# Binding a charged and greasy site on a DUF2147 protein

The target, a DUF2147 domain-containing protein from Pseudomonadota, presents lysines and arginines beside a hydrophobic loop. A binder must therefore keep water away from greasy side chains while leaving the neighboring charges solvated or paired. The starting design is a helical minibinder of 64 residues. All structures and changes in binding described here come from computation, not experiment.

Target sequence: MIRRLSLALASLSLLTVATAGHTATPTAPVAPAAPAPKAAVDLNSPIGLWETIDDETKKPKSIVRLYDQGGVISGKVEKLLNRPAGDENPLCTECSDERKDKPILGMVIMWGMKKSEDGWEDGKIFDPKKGKTYSCQFKLAEGGKKLEVRGYIGVVALGRTQTWNRVQ

Starting binder sequence: QSEEDEEAKEEFIKYVEDNDIESEEDLEKLEKFIEKNAKNEHIYKVLMKYYLLLKKEFIKKQKQ

Here is the predicted structure of the unmutated complex.
């Protein structure tokens, strides 16, 4: 009686093999899962898209993308805003280096920003309109919705602060 | 700090932007700019404070 039931249990061994195949395979899972959704904006990080304001007109002039490379923040012009007709894609005519007469769109205008206790510092910011590079520091404000960007000459006291608005 | 102080500071920053301070001669020209353009003794003292901060930083960088 019991030994005949053991033979029936040998048939169940075939199910065990199937189980091993089914769980191990989702070979299908070798097929990549759908890409994970992009992470939400980190309001404690300067990484993202920032709207800049023209000091003279007080209107938006660009979208700057800030990005990290090994803990150092850089920024490039991703989009130009409120450009005059016929001058939608200006060149850096005021540049005196390898950027002379290159498009302002796509230009890296901020670099070398190192994390500090209260913000980011020891970097540079470039104004393509003036062709001028300044020392730079910035910090997040208003719960990460604003970026307070200070460009200065020699000492922080000799500088100007702009507020950029987070887009993304 | 008054509106006059901010205006004078802005004019000082514009001068430094336009005239790149790279030598002791440039510092001398900057000091002369202050003497010529300060409207009164208070403004002169405000601008000389910024000048001295900038000069100190310039000398520090020369020694590096």
């Amino acid at each position: 009686m019991i030994r005949r039931l053991s033979l029936a249990l040998a048939s169940l061994s075939l199910l065990t093999v199937a189980t091993a195949g089914h769980t191990a395979t989702p070979t299908a899972p070798v097929a990549p899962a759908a890409p994970a959704p992009k992470a939400a904006v980190d309001l404690n990080s300067p990484i993202g898209l920032w709207e800049t304001i023209d000091d003279e007109t007080k209107k938006p002039k660009s979208i700057v993308r800030l990005y990290d490379q090994g803990g150092v923040i850089s920024g490039k012009v991703e989009k130009l805003l409120n450009r005059p007709a016929g001058d939608e894609n200006p060149l850096c005519t005021e540049c005196s280096d390898e950027r002379k007469d290159k498009p302002i769109l796509g230009m890296v205008i901020m670099w070398g920003m190192k994390k500090s206790e209260d913000g980011w510092e020891d970097g540079k910011i470039f104004d393509p309109k003036k062709g001028k590079t300044y020392s730079c520091q910035f910090k997040l404000a208003e719960g990460g919705k604003k970026l307070e960007v200070r460009g200065y000459i020699g000492v922080v006291a000799l500088g100007r602060t702009q507020t950029w608005n987070r887009v993304q | 700090q008054s509106e006059e102080d901010e205006e004078a500071k802005e004019e000082f920053i514009k001068y430094v932007e336009d005239n790149d301070i790279e030598s002791e001669e440039d510092l001398e020209k900057l000091e002369k700019f202050i003497e010529k353009n300060a409207k009164n003794e208070h403004i002169y003292k405000v601008l000389m404070k910024y000048y001295l901060l900038l000069k100190k930083e310039f000398i520090k960088k020369q020694k590096q």

Residues numbered above 100 belong to the target. On binder helix 1, F12, I13 and V16 cover target I153, L158 and G159, while K9 sits near R150. E10 and E17, with D20 in the following loop, face target K130, K132 and R160. Helix 3 lays Y50, L53, L54 and E57 along the hydrophobic loop.

Each round mutates the reference, the best design so far, and is judged against it. Mutations carry forward only when a variant becomes the reference.

## Round 1: K9R+I13N+K14L+Y50L

K9R+I13N+K14L+Y50L is predicted to destabilize the complex greatly. In the reference, I13 rests against target L158 and G159, and Y50 against A157 and L158. The variant cannot be placed reliably, so its contacts are unknown. Burying a polar asparagine where isoleucine lay is one plausible cost, and R9 would keep a positive charge near target R150.

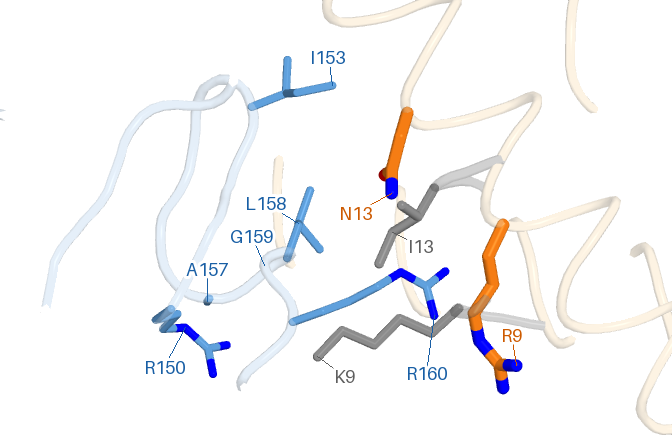
I13N and K9R near target R150, L158 and G159, with old side chains gray, new ones orange and target residues blue. Throughout, dashed lines are the polar contacts of just the one model drawn; some don't hold up in repeat predictions, and the text doesn't count them.

## Round 2: V16W+D20E+Y50I+E57F

With V16W+D20E+Y50I+E57F, predicted affinity is much lower. V16 normally touches target I153, D20 pairs with K132, and Y50 and E57 line the hydrophobic loop. No dependable model of the new complex emerges. The large rings at 16 and 57 may crowd the loop, while isoleucine at 50 may lack the reach of tyrosine.

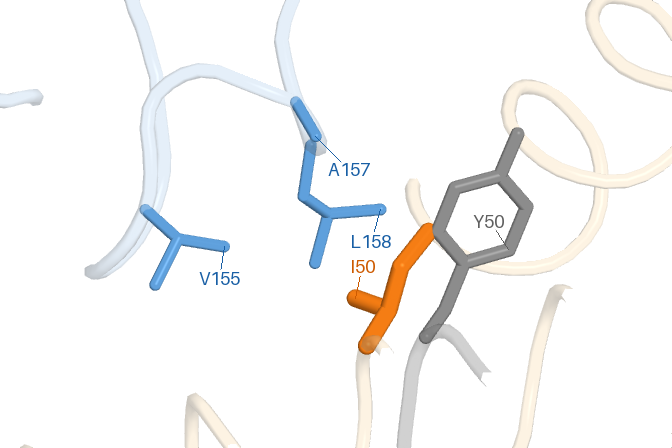
Y50I beside target V155, A157 and L158.

## Round 3: E10K+D20L+L54N

The predicted effect of E10K+D20L+L54N is strongly negative. The mutations remove the acids that form salt bridges with target R160 and K132, and put an amide where L54 meets L158. The new binding geometry is uncertain, but repulsion between K10 and target R160 could compound the loss of charge pairing and nonpolar contact.

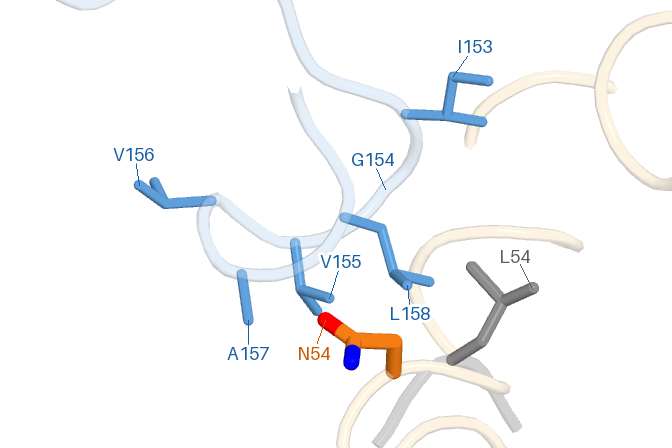
L54N, overlaid on the reference pose, near target G154, V155 and L158.

## Round 4: F12L+E57D

F12L+E57D is predicted to stabilize the complex, and the variant becomes the reference. On helix 1, leucine keeps the contact that phenylalanine makes with target L158, and neighboring I13 now reaches R160. On helix 3, the shorter D57 retains target V155 but lets go of G154. A smaller residue at 12 may let helix 1 settle more closely, although neither mutation is tested alone.

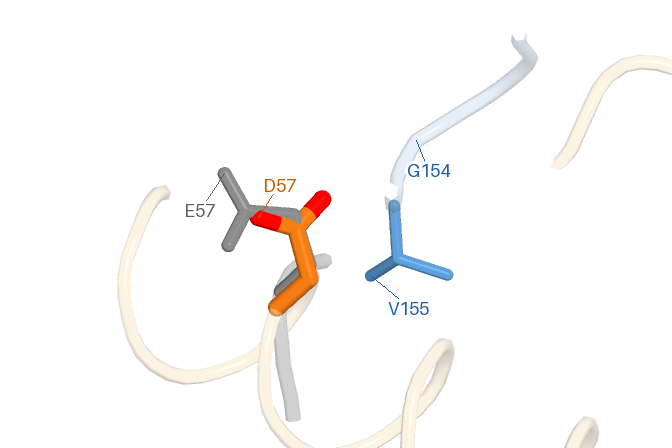
E57D beside target G154 and V155.

## Round 5: L12E+E17Q+L53V+D57E

Predicted affinity decreases sharply with L12E+E17Q+L53V+D57E. In the reference, E17 bridges target K130 and R160 and hydrogen-bonds to Y134. Glutamine can form hydrogen bonds but has no charge to offer. L12E also places a carboxylate at a position facing target L158, and L53V shortens a partner of V155. Any of these could contribute, as the variant finds no convincing placement.

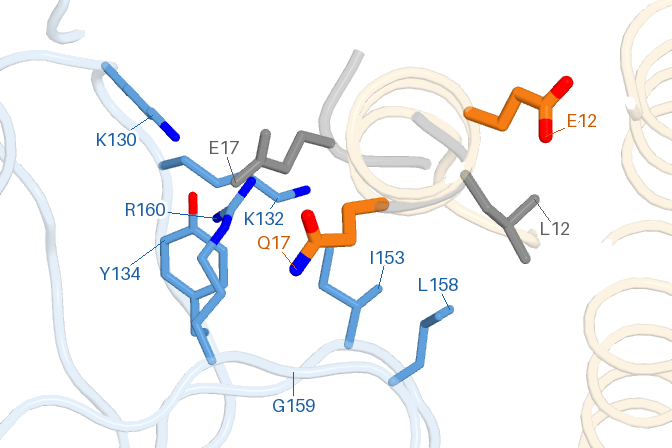
E17Q and L12E, overlaid on the reference pose, with target K130, Y134, L158 and R160.

## Round 6: K9E+E10D+V16M

K9E+E10D+V16M has a large negative predicted effect. E9 removes the like-charge encounter with target R150 but also the hydrogen bond to the A157 backbone. D10, a methylene shorter than glutamate, loses the salt bridge to R160, and I13 parts from that arginine too. Since M16 still touches target I153, the losses earlier in helix 1 seem the likelier cause.

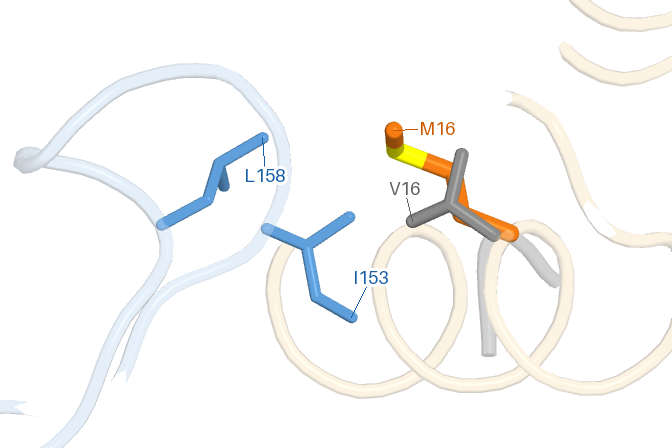
V16M near target I153 and L158, with the old binder overlaid on the new pose.

## Round 7: L12E+I13L+E17D+L54I

L12E+I13L+E17D+L54I is predicted to destabilize the complex severely. E12 and Y50 both lose touch with target L158, though I54 keeps it, and D57 moves from V155 to G154. Meanwhile L13 extends to target I153, and D17 adds K132 to its salt-bridge partners. These gains apparently fail to compensate, perhaps because L158 is less well sheltered from water or because aspartate fits less comfortably.

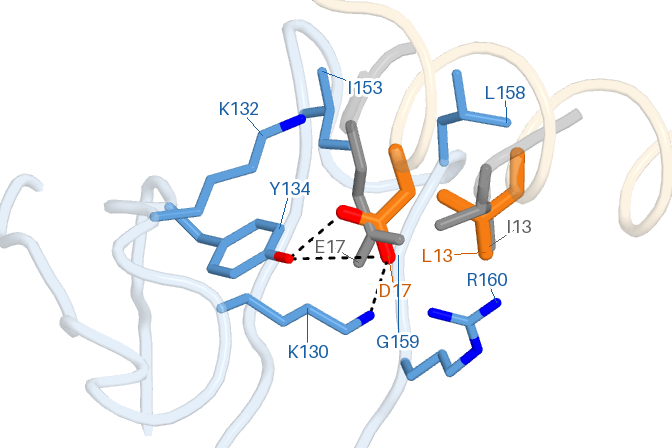
E17D and I13L among target K130, K132, Y134, I153 and R160.

## Round 8: K14E+V16L+K45R+L53M

Predicted affinity increases with K14E+V16L+K45R+L53M, and all four mutations enter the reference. L16 and M53 keep their predecessors' partners, target I153 and V155, which the longer side chains may cover more fully. E14 only grazes target R160, as K14 does, but an acid should suit these basic surroundings better. R45 has no persistent partner.

The gain cannot be assigned to one mutation. It comes even though K9 loses its hydrogen bond to target A157 and E17 its contact with I153.

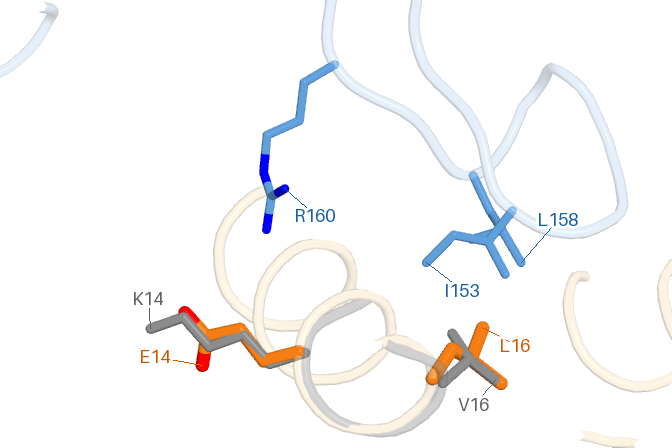
V16L and K14E near target I153, L158 and R160, with the old binder overlaid on the new pose.

## Round 9: I21W+Y50Q+L54F+K61T

For I21W+Y50Q+L54F+K61T, predicted affinity is far lower. Q50 holds target L158 but gives up A157, while the bulkier F54 spreads onto I153. Nearby, L16 gains contact with target L158 as K9 loses it. Neither W21 nor T61 engages the target steadily. Exchanging a flat ring for an amide at 50 may expose the loop, and the added aromatics may strain the binder's own packing.

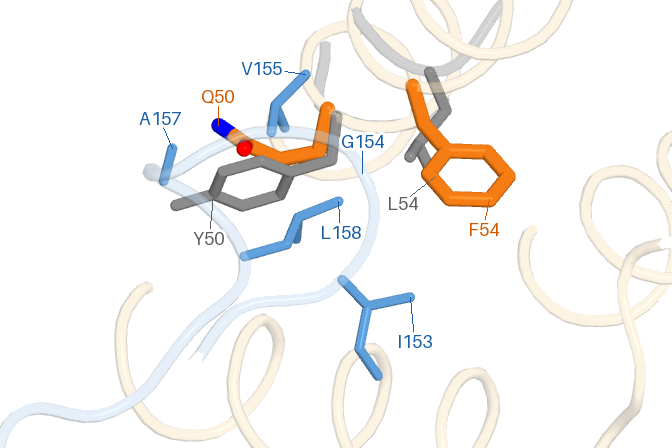
L54F and Y50Q against target I153, G154, A157 and L158.

## Round 10: E17D+K61I

E17D+K61I decreases predicted affinity greatly. D17 preserves the links to target K130, R160 and Y134, losing only a backbone hydrogen bond with K132. I61 gives up a glancing contact with target G154, and K9 regains its bond to A157. Such small changes do not readily explain so large a loss, though the shorter acid may reach its partners with poorer geometry.

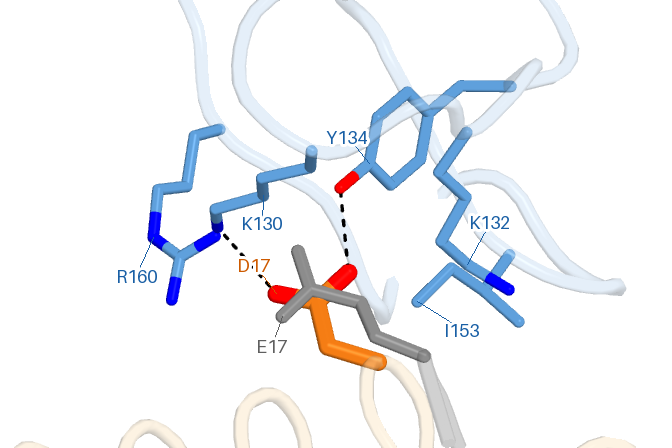
E17D among target K130, K132, Y134 and R160.

## Round 11: L12I+L16V+M53L

The predicted effect of L12I+L16V+M53L is negative. The β-branched I12 only brushes target L158, and L53 is similarly loose against V155 and A157. V16 still meets target I153, now joined by E17, while K9 leaves L158. Thinner coverage of the loop is a reasonable explanation, but the two reversions cannot be separated from L12I.

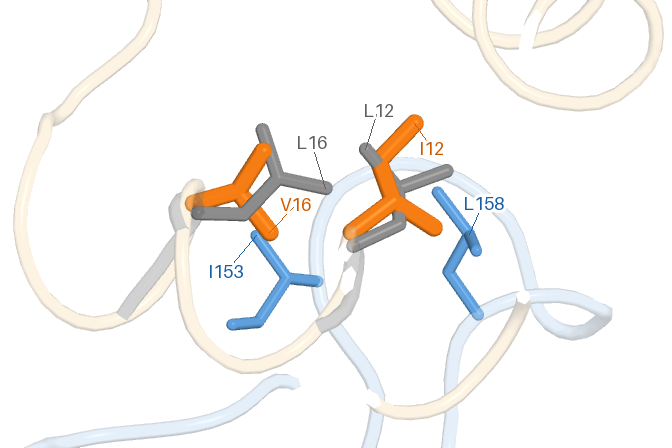
L16V and L12I beside target I153 and L158.

## Round 12: I13Y+D20P

Predicted affinity is lower with I13Y+D20P. Tyrosine extends the footprint of position 13 to target I153 and R160, but E17 loses its salt bridge to R160 and Y50 its contact with A157. Proline cannot pair with target K132, which turns to binder D18. The larger ring may intrude on the charged network, and proline may constrain the binder's loop.

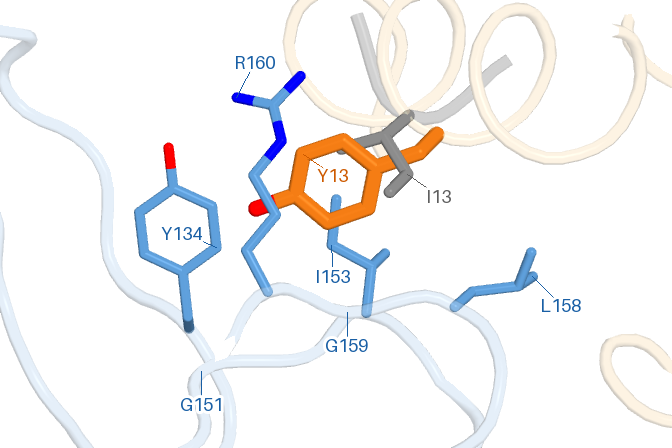
I13Y amid target Y134, I153, L158, G159 and R160.

## Round 13: D20A+L54V

D20A+L54V is predicted to destabilize the complex. Binder D18 again takes over the salt bridge with target K132. On helix 3, L54 lies against target G154 and L158, whereas the smaller valine merely skims V155 and L158. The loss may reflect a gap beside the loop, an imperfect substitute for D20, or both.

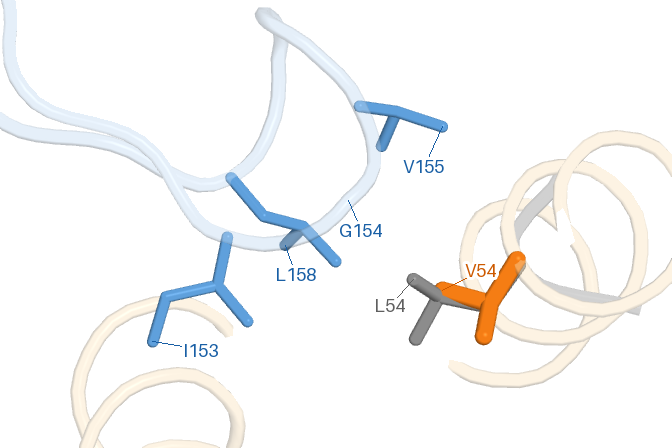
L54V near target G154, V155 and L158.

## Round 14: E10W+E22W

With E10W+E22W, predicted affinity decreases steeply. E10 is a salt-bridge partner of target R160, while E22, in a binder loop, makes no lasting contact. The variant's position on the target is unresolved. Tryptophan can stack against arginine, but it seems a poor replacement for the acid here, and W22 may carry its own cost.

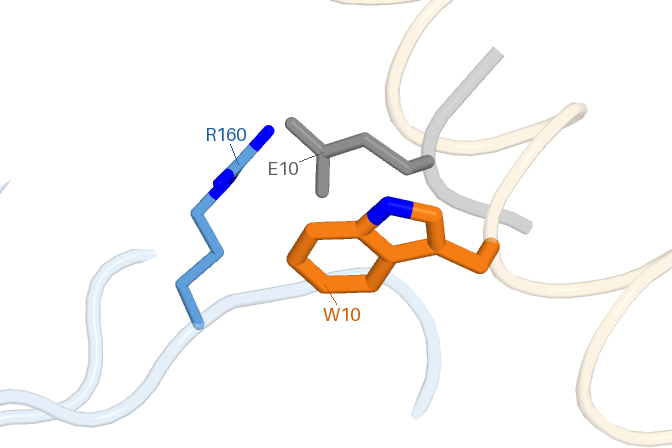
E10W beside target R160.

## Round 15: D20W+I21F

D20W+I21F has a strongly negative predicted effect. W20 trades the salt bridge with target K132 for contact with I153 and G154, and F21, like I21, stays clear of the target. I13 also picks up target I153, and L54 picks up V155. The extra nonpolar contact may not repay the lost ion pair, which D18 does not replace this time. Adjacent aromatics could also distort the binder's loop.

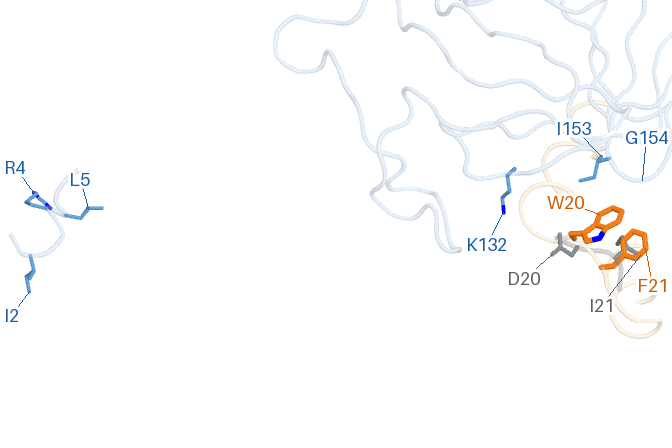
D20W and I21F with target K132, I153 and G154.

## Round 16: I13F+E17Y+I21L+K61Y

Predicted affinity is much lower for I13F+E17Y+I21L+K61Y. Y17 hydrogen-bonds to target D127 and leans on K130 and Y134, but the glutamate's salt bridges are gone. F13 spreads to target I153 and R160, while L21 and Y61 remain unengaged. The binder shifts, and E10 separates from R160. Although D18 pairs with target K130, disruption of the charged network probably dominates.

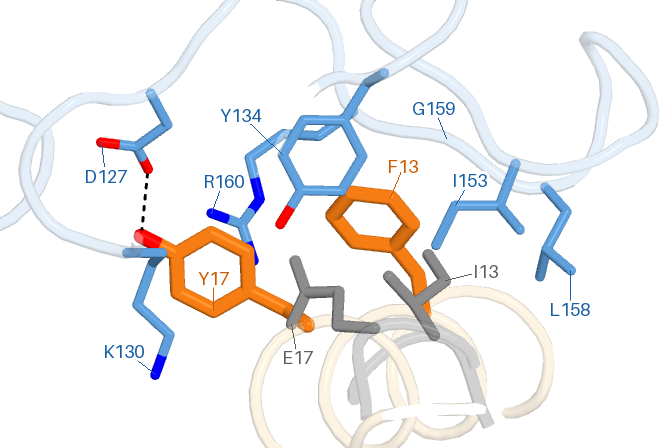
E17Y and I13F among target D127, K130, Y134, I153 and R160.

## Round 17: E35H+D57E+K63A

The predicted effect of E35H+D57E+K63A is positive, making this variant the reference. The restored E57 touches target V155, just as D57 does. Position 35 on helix 2 and position 63 at the end of helix 3 have no stable target contact before or after. The contacts leave this gain unexplained.

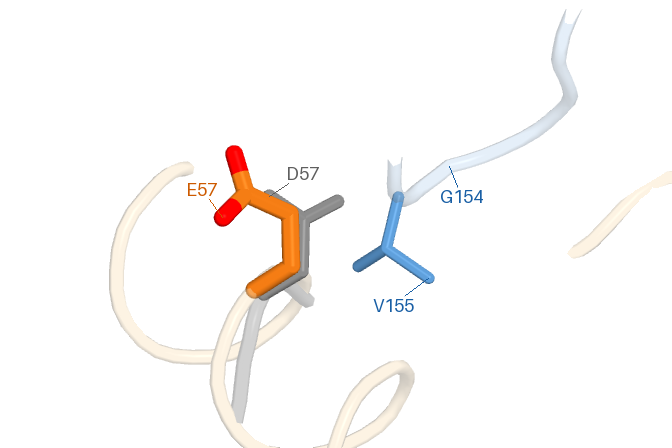
D57E beside target G154 and V155.

## Round 18: K9L+I13R

K9L+I13R is predicted to destabilize the complex greatly. L9 removes the positive charge near target R150 but scarcely reaches L158. R13 hydrogen-bonds to the backbone of target L158 and G159, yet brings its charge close to R160, and D20 loses K132. Repulsion and the cost of desolvating arginine plausibly outweigh the new bonds.

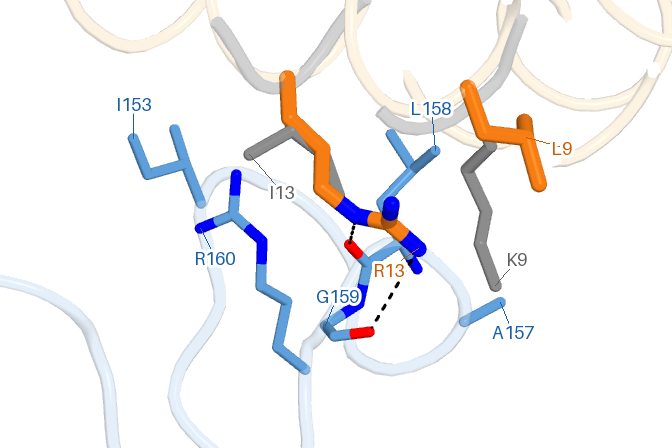
I13R and K9L near target L158, G159 and R160.

## The final design

The best design is the reference from round 17, whose predicted affinity is far higher than that of the starting binder. It carries F12L+K14E+V16L+E35H+K45R+L53M+K63A, with position 57 returned to glutamate.

Final binder sequence: QSEEDEEAKEELIEYLEDNDIESEEDLEKLEKFIHKNAKNEHIYRVLMKYYLMLKKEFIKKQAQ

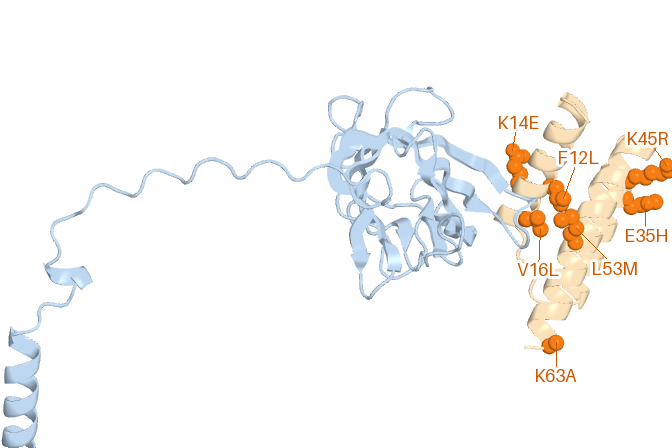
The final complex, with the target pale blue, the binder pale orange and side chains that differ from the start as orange spheres.

## What this target wants

The predictions favor acids opposite the target's basic residues. Binder E17 links target K130, R160 and Y134, E10 also pairs with R160, and D20 meets K132. Length may matter as well as charge, since both variants with aspartate at 17 have much lower predicted affinity despite keeping its salt bridges.

Around the hydrophobic loop, they favor mostly medium-sized nonpolar side chains: L12, I13 and L54 around target L158, L16 at I153, and M53 at V155. The ring of Y50 covers target A157 and L158, while position 57 accepts either acid beside V155.

Because mutations always come in groups, preferences at single positions remain inferences. Taken together, the predictions argue against removing the acids at 10, 17 and 20, placing polar or charged residues at 12, 13 or 54, giving up the ring at 50, or adding bulky aromatics at 13, 16, 20 or 54. Extra contacts seem to be worth little when they disturb the charge pairing or the fit around the loop.